# Fitting a minibinder to a sigma-70 family sigma factor

An arginine projected from a helix in the middle of the binding site, offering both a positive charge and a long hydrocarbon stem. It belonged to the target, a sigma-70 family RNA polymerase sigma factor, and it faced the strands of a 94-residue minibinder. All structures and binding outcomes here were predictions, with no experimental measurements behind them.

Target sequence: MADPMTMSRLKAYRRNASAIEDIKAELSGKYVADSISVCTPPSYTPHSTRIDGFLPSGDTLSLLCEQARLEREQRSVEEFIKGIEDYQTRRMFVLKFIKGKTYLQIAMQVSGGRMSESGVRMKIQRYLQEK

Starting binder: SFKEATKRILESIGDVEVKMIIEDDDDNDNEVVVAEILVLGRPVYLQVRKDKNNKLTFSTELEGRVSYYPGGNYSELEEDIREVIKKVKELILQ

Structure prediction before any mutation:
């Protein structure tokens, strides 16, 4: 049974995006460090260790598993928002949870000021309650 | 809770109907309660903000017009809500 979309999961989207980028940077550092050690003097001939671009340790495997989990969550959020049929409502969700805009900014962008900060907040909450 | 206290107070005020009430936060770590209410049959949004020191501030939206009101400490929540609603009623009746 698919887990319901919640405000908590939506609010986590941008934090998860940052966590994924941090994981990618850490993995890239491990990969670069491994490559450098293969070619370090004094012999100018690499020692016996060949690295196929990536050597998974227990820590590296944990990072890859966490990255996969987060990326799956991100896709779930993105698919939920993409599935919102009403265009105005879908724009509000994108602006709030993916772009990180304030409710006031959303009100101005979506309706040219005809909808208020409170109106945007309530419409998002009402939509989630109905789902 | 802040939401339930606000709801109970609003429900105790004549000519006020609570249609929906939510709890949220803002970018300044304030607790926010937003109520969609009818005041004398007119739709109004009431926002109540409480900061880390339990200091209250209020805003109302009536037909696109947003008004801001200072508040006291959270211990004065009921008195402050009643005063804000009184002012909203005055705006409606003018």
């Amino acid at each position: 049974m698919a887990d319901p979309m919640t405000m908590s999961r939506l609010k986590a989207y941008r934090r998860n995006a940052s966590a994924i980028e941090d994981i990618k940077a850490e993995l890239s550092g491990k990969y670069v460090a491994d490559s450098i050690s293969v070619c370090t003097p004094p012999s100018y001939t690499p020692h016996s260790t060949r690295i196929d671009g990536f050597l998974p340790s227990g820590d590296t495997l944990s990072l890859l598993c966490e990255q996969a989990r987060l990326e799956r969550e991100q896709r779930s959020v993105e698919e939920f928002i993409k599935g919102i049929e009403d265009y105005q409502t879908r724009r509000m969700f994108v602006l709030k949870f993916i772009k990180g805009k304030t409710y006031l900014q959303i009100a101005m962008q979506v309706s040219g000021g005809r909808m208020s900060e409170s109106g945007v907040r309530m419409k998002i909450q009402r939509y989630l309650q109905e789902k | 809770s802040f939401k339930e206290a606000t709801k109970r107070i609003l429900e105790s005020i004549g000519d006020v109907e609570v249609k929906m009430i939510i709890e949220d936060d803002d970018d300044n770590d304030n607790e926010v309660v937003v109520a969609e209410i009818l005041v004398l049959g007119r739709p109004v949004y009431l926002q109540v903000r409480k900061d880390k020191n339990n200091k209250l501030t209020f805003s109302t939206e009536l037909e696109g017009r947003v008004s801001y009101y200072p508040g006291g400490n959270y211990s004065e929540l009921e008195e402050d809500i009643r005063e804000v609603i009184k002012k909203v009623k005055e705006l409606i009746l003018q």

That arginine, Arg121, shared the target surface with Lys11, Ser118, Met122 and Arg126, among others. Each variant carried one binder edit and was compared with the current lead, initially the starting binder.

## 1. Gln47 to Phe

The affinity of the Gln47 to Phe variant was predicted to sink below that of the current lead. On the binder's third strand, Gln47 had hydrogen-bonded to target Ser118. With phenylalanine, the binder could not be placed reliably, perhaps because a rigid ring fitted poorly there. Glutamine stayed.

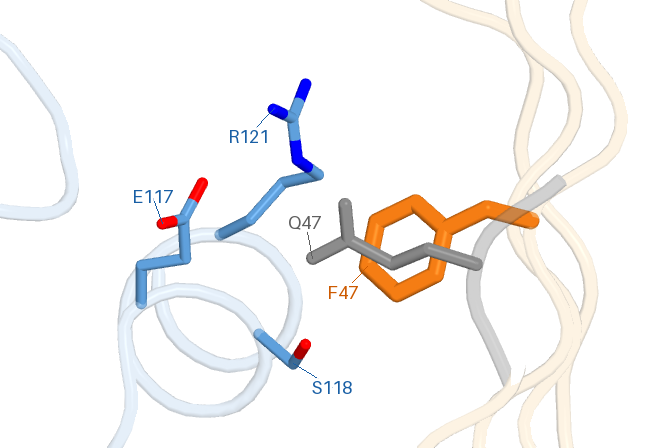
Gln47 to Phe, with the old side chain in gray, the new one in orange, and target Glu117, Ser118 and Arg121 in blue. In every panel, a dashed line is a polar contact in that particular model; the text counts only contacts that most of the models share.

## 2. Asp24 to Ala

As a result of changing Asp24 to Ala, much predicted affinity was lost. This first-strand aspartate had formed salt bridges with target Lys11 and Arg121 and rested against the arginine. Alanine's methyl group could pair with neither charge, which may explain why no dependable complex emerged. The edit was dropped.

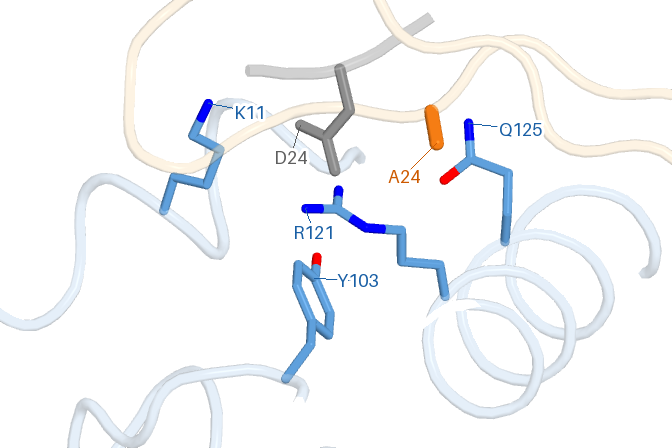
Asp24 to Ala, with target Lys11, Tyr103, Arg121 and Gln125.

## 3. Glu36 to Leu

In the computational screen, Glu36 to Leu was predicted to weaken binding. Glu36, on the second strand, had made a salt bridge with target Arg126. Leucine offered bulk without charge, probably a poor match for the arginine's tip, and the binder's placement became uncertain. Glutamate was kept.

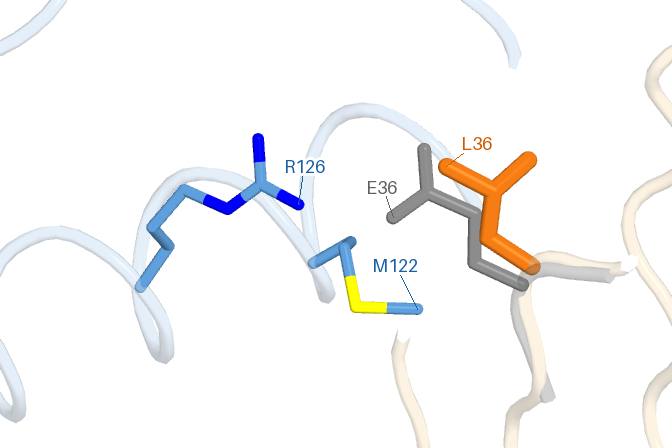
Glu36 to Leu, with target Met122 and Arg126.

## 4. Asp27 to His

The modeled complex suggested that Asp27 to His left binding about the same. The loop aspartate had only grazed target Thr102. Histidine settled against that residue, and binder Asp24 gained a hydrogen bond to target Tyr103. The added contacts brought no clear benefit, so the current lead stood.

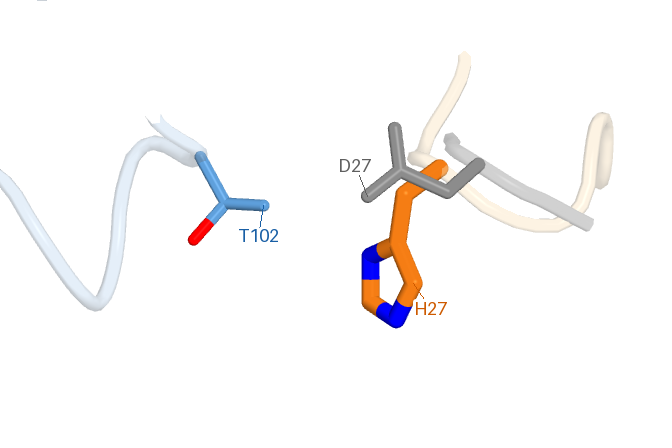
Asp27 to His, with target Thr102.

## 5. Asp27 to Glu

When Asp27 to Glu was assessed, the binder outperformed the current lead in predicted binding. Like aspartate, glutamate merely brushed target Thr102, so the contacts did not explain the gain. The longer side chain may have brought its negative charge nearer the target's basic surface. Glu27 was carried forward.

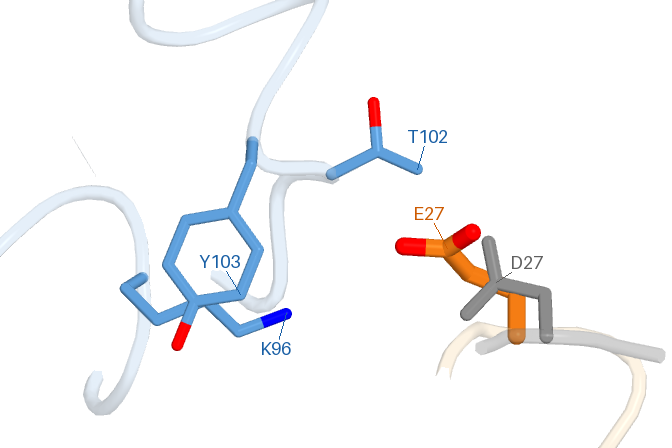
Asp27 to Glu, with target Lys96, Thr102 and Tyr103.

## 6. Glu61 to Asp

Changing Glu61 to Asp raised the computed affinity. On the fourth strand, Glu61 had hydrogen-bonded to target Ser116. Aspartate kept that bond and also nestled against the serine, while binder Gln47 gained a hydrogen bond to target Glu117. The shorter acid seemed to allow a closer fit, and Asp61 joined the current lead.

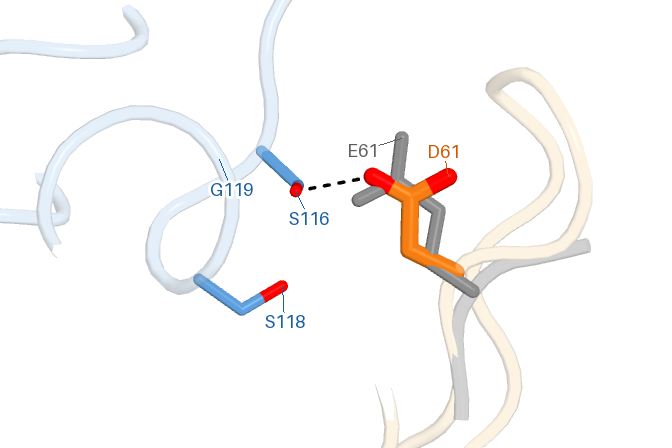
Glu61 to Asp, with target Ser116, Ser118 and Gly119.

## 7. Asp24 to Gln

The predicted affinity of the Asp24 to Gln variant fell far below that of the current lead. A longer, neutral amide replaced the carboxylate that had paired with target Lys11 and Arg121, and no trustworthy binding arrangement resulted. The ability to hydrogen-bond was apparently not enough here. Asp24 remained.

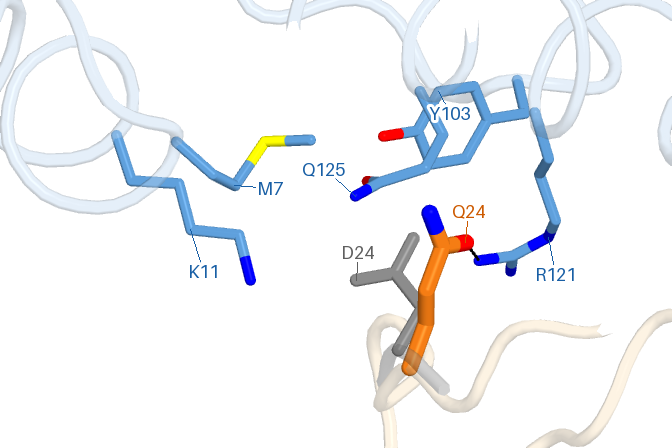
Asp24 to Gln, with target Met7, Lys11, Tyr103, Arg121 and Gln125.

## 8. Tyr45 to Ile

As a result of Tyr45 to Ile, modeled affinity toward the target was lost. The third-strand tyrosine had lain across target Ser118, Gly119 and Met122, whereas isoleucine reached only Ser118. Binder Ile22 also lost contact with target Met122, and binder Gln47 switched its hydrogen bond from target Glu117 to Arg121. A flat ring probably covered the shallow surface at the glycine better than a branched chain did. Tyrosine stayed.

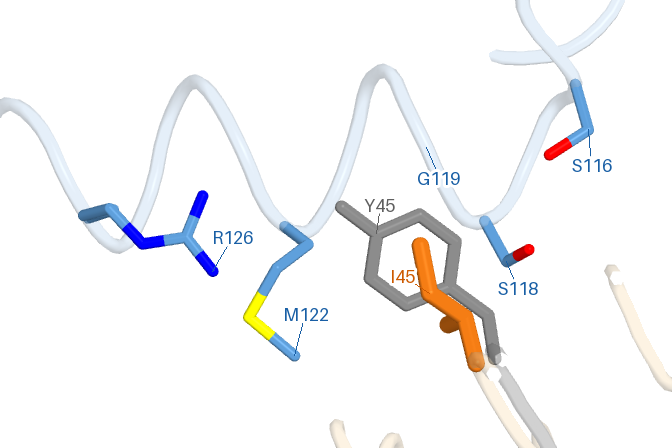
Tyr45 to Ile, with target Ser116, Ser118, Gly119, Met122 and Arg126.

## 9. Ser75 to Lys

In the screen, Ser75 to Lys was predicted to leave binding essentially unchanged. Neither side chain made lasting contact with the target from this loop, so the added charge presumably lay too far away to matter. The edit was not kept.

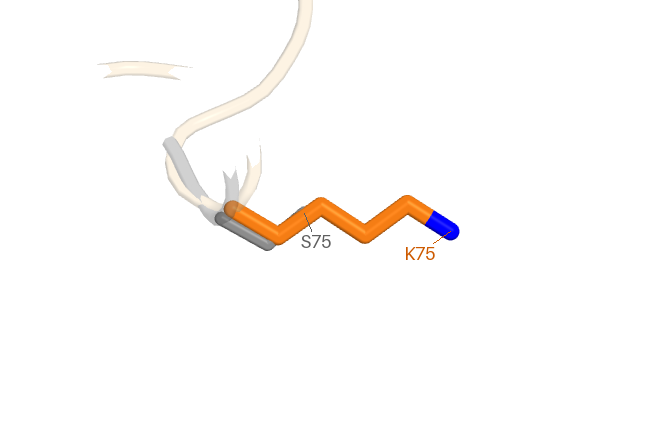
Ser75 to Lys, with no target residue near enough to be drawn.

## 10. Gln47 to Met

The modeled complex suggested that Gln47 to Met tightened binding. Glutamine had hydrogen-bonded to target Glu117 and leaned on Ser118; methionine gave up the bond and packed against both. Binder Asp24 also gained a hydrogen bond to target Tyr103, and binder Val34 met target Ser118. A flexible nonpolar chain may have fitted where the earlier phenylalanine could not. Met47 entered the current lead.

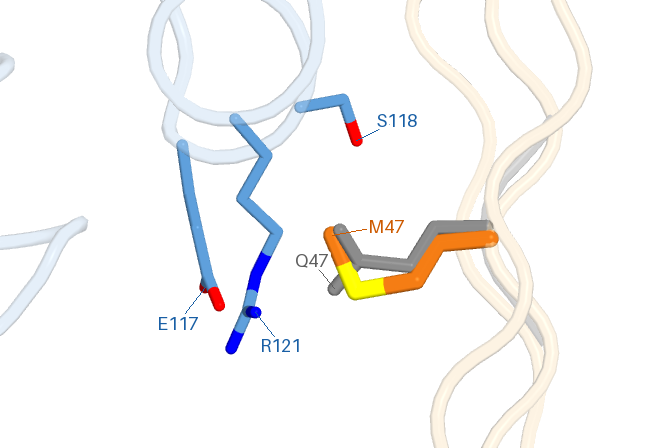
Gln47 to Met, with target Glu117, Ser118 and Arg121.

## 11. Ile22 to Val

With Ile22 to Val, the binder was predicted to underperform the current lead. From the first strand, isoleucine had touched target Arg121, Met122 and Gln125; valine, one carbon smaller, no longer reached Arg121.

Elsewhere, binder Glu23 lost its backbone hydrogen bond to target Gln125, and the Asp24 and Val34 contacts gained with Met47 disappeared. New packing of binder Met20 on target Gln125 and of binder Asp24 on target Arg121 apparently did not compensate. Isoleucine was retained.

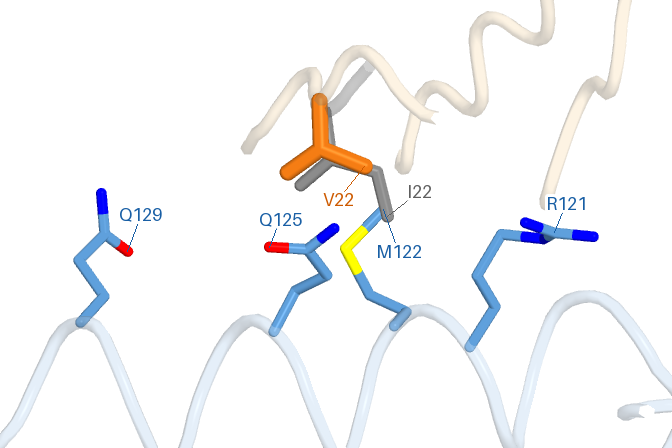
Ile22 to Val, with target Arg121, Met122, Gln125 and Gln129.

## 12. Glu36 to Ala

Changing Glu36 to Ala sharply lowered the predicted affinity. It removed the acid that had paired with target Arg126 and left the bound arrangement unresolved. Alanine gave up reach as well as charge, possibly why its penalty was larger than leucine's, although the two were made in different leads. Glu36 stayed.

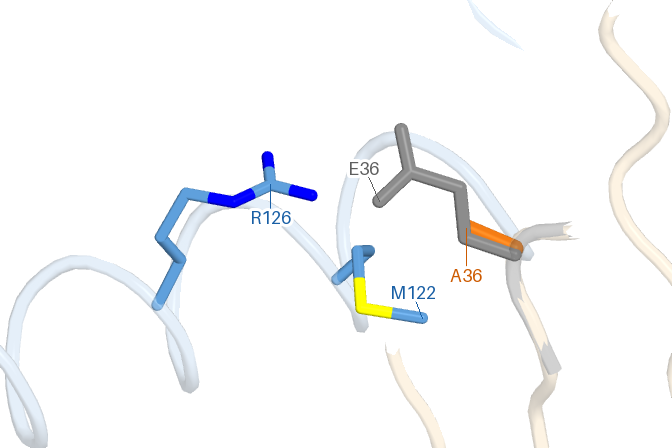
Glu36 to Ala, laid onto the earlier design's pose, with target Met122 and Arg126.

## 13. Asp24 to Asn

The computed affinity of the Asp24 to Asn variant sank far below that of the current lead. Aspartate had held salt bridges to target Lys11 and Arg121 and a hydrogen bond to Tyr103. Asparagine had nearly the same shape yet gave no reliable complex, pointing to negative charge as the property that alanine and glutamine had also lacked. The edit was discarded.

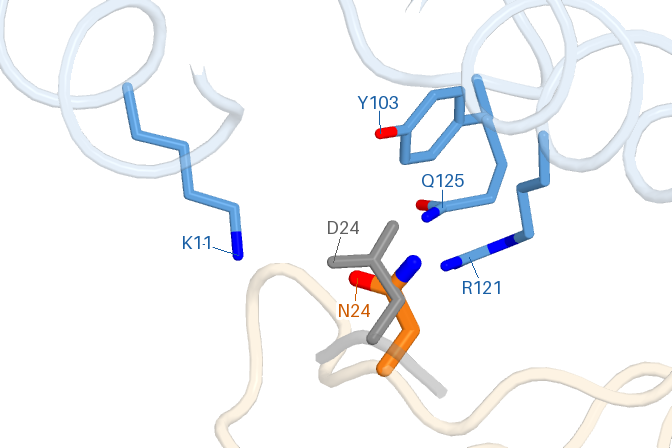
Asp24 to Asn, with target Lys11, Tyr103, Arg121 and Gln125.

## 14. Tyr45 to Phe

As a result of Tyr45 to Phe, predicted affinity was neither clearly gained nor lost. Phenylalanine covered target Ser118, Gly119 and Met122 just as tyrosine had. Together with the isoleucine variant, this suggested that the ring mattered and the hydroxyl added little. The current lead kept Tyr45.

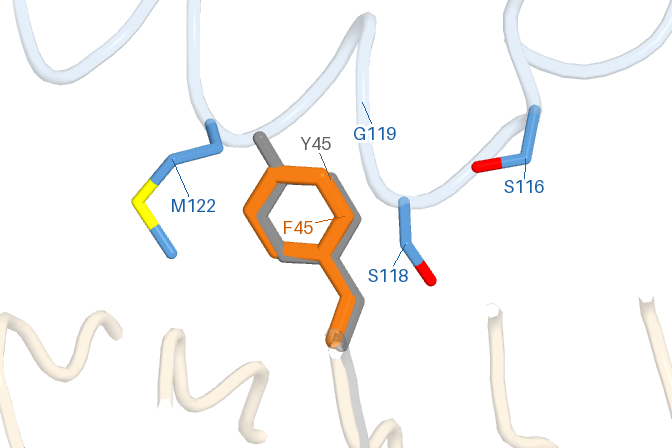
Tyr45 to Phe, with target Ser116, Ser118, Gly119 and Met122.

## 15. Asp61 to Arg

In the screen, Asp61 to Arg was predicted to weaken binding greatly. Arginine still lay against target Ser116, but it traded aspartate's hydrogen bond with that serine for one to the backbone of target Arg114. A long, positive side chain probably suited neither the close fit nor the basic surroundings. Asp61 was retained.

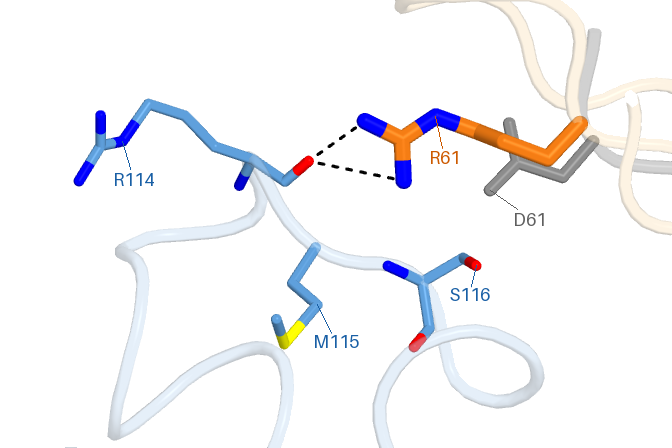
Asp61 to Arg, with target Arg114, Met115 and Ser116.

## 16. Glu36 to Gln

The modeled complex suggested that Glu36 to Gln loosened binding. Glutamine still reached target Arg126, but a hydrogen bond took the place of the salt bridge. Because the length was preserved, the missing charge was the likely cause. Glutamate again stayed.

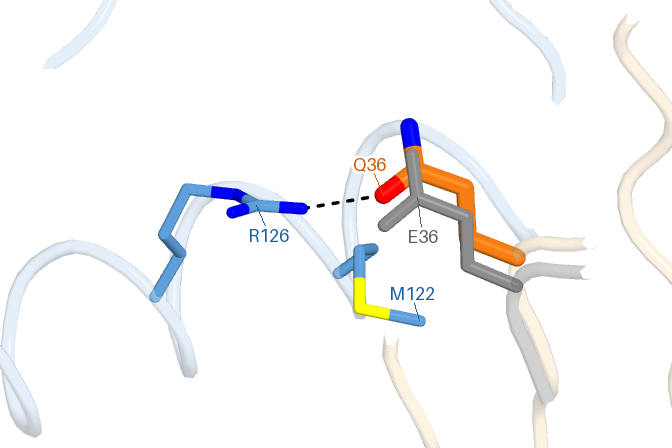
Glu36 to Gln, with target Met122 and Arg126.

## 17. Asp25 to His

When Asp25 to His was assessed, the binder trailed the current lead in predicted binding. This first-strand position kept its backbone hydrogen bond to target Arg121 but lost its salt bridge with target Lys11. A mostly neutral histidine was presumably a poor partner for the lysine, and the edit was dropped.

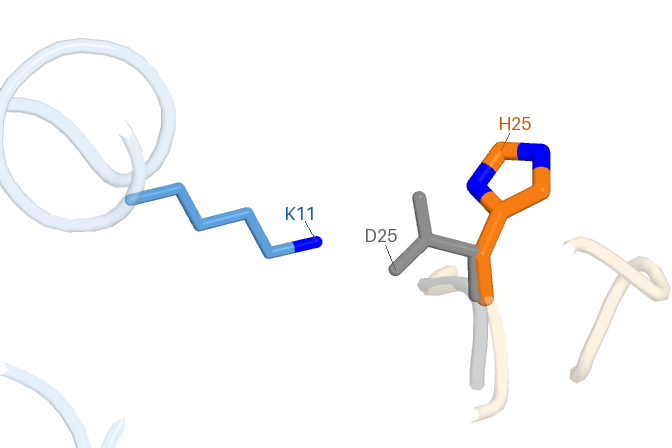
Asp25 to His, with target Lys11.

## 18. Asp26 to Arg

Changing Asp26 to Arg lowered the expected affinity steeply. Also on the first strand, Asp26 had made only glancing contact with target Arg121, so lost contacts did not explain the drop. The variant had no dependable placement, perhaps because the target's nearby positive charges repelled the new arginine. Asp26 remained.

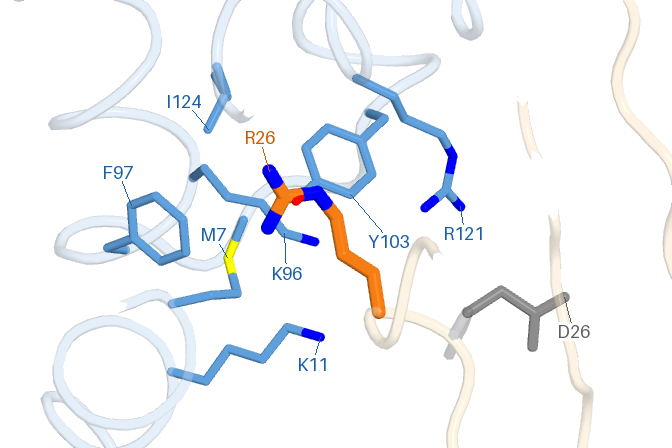
Asp26 to Arg, laid onto the earlier design's pose, with target residues including Lys11, Lys96, Tyr103 and Arg121.

## The final design and what the target favored

The best design overall carried Asp27 to Glu, Gln47 to Met and Glu61 to Asp. Its predicted binding ranked far above that of the starting binder, and its interface was modeled with confidence.

Final binder: SFKEATKRILESIGDVEVKMIIEDDDENDNEVVVAEILVLGRPVYLMVRKDKNNKLTFSTDLEGRVSYYPGGNYSELEEDIREVIKKVKELILQ

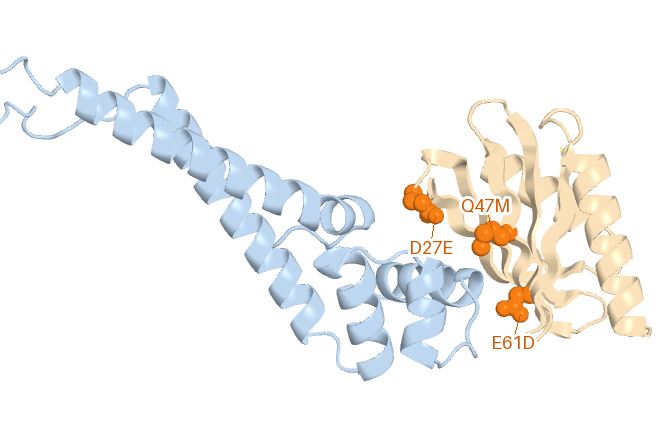
The whole final complex, with the target in pale blue, the binder in pale orange, and the side chains that differ from the start as orange spheres.

Above all, the predictions favored acids facing the target's basic residues. Binder Asp24 paired with target Lys11 and Arg121, binder Asp25 with target Lys11, and binder Glu36 with target Arg126. A short acid did best at binder position 61, beside target Ser116, while the longer glutamate was preferred at position 27 for less evident reasons.

Among those charges, the predictions favored well-fitted packing against the target helix. Binder position 22 did better with isoleucine's reach, position 45 with an aromatic ring, and position 47 with flexible methionine. Binder Met20, Val32 and Val34 completed the packing around target Arg121 and Met122, and binder Arg49 paired with target Glu117 despite lying near Arg121, although none of these binder positions was varied.

The binder edits to avoid, by these predictions, were neutralizing positions 24, 25 or 36, placing arginine at 26 or 61, shrinking the packing side chains at 22 or 45, and putting a rigid ring at 47.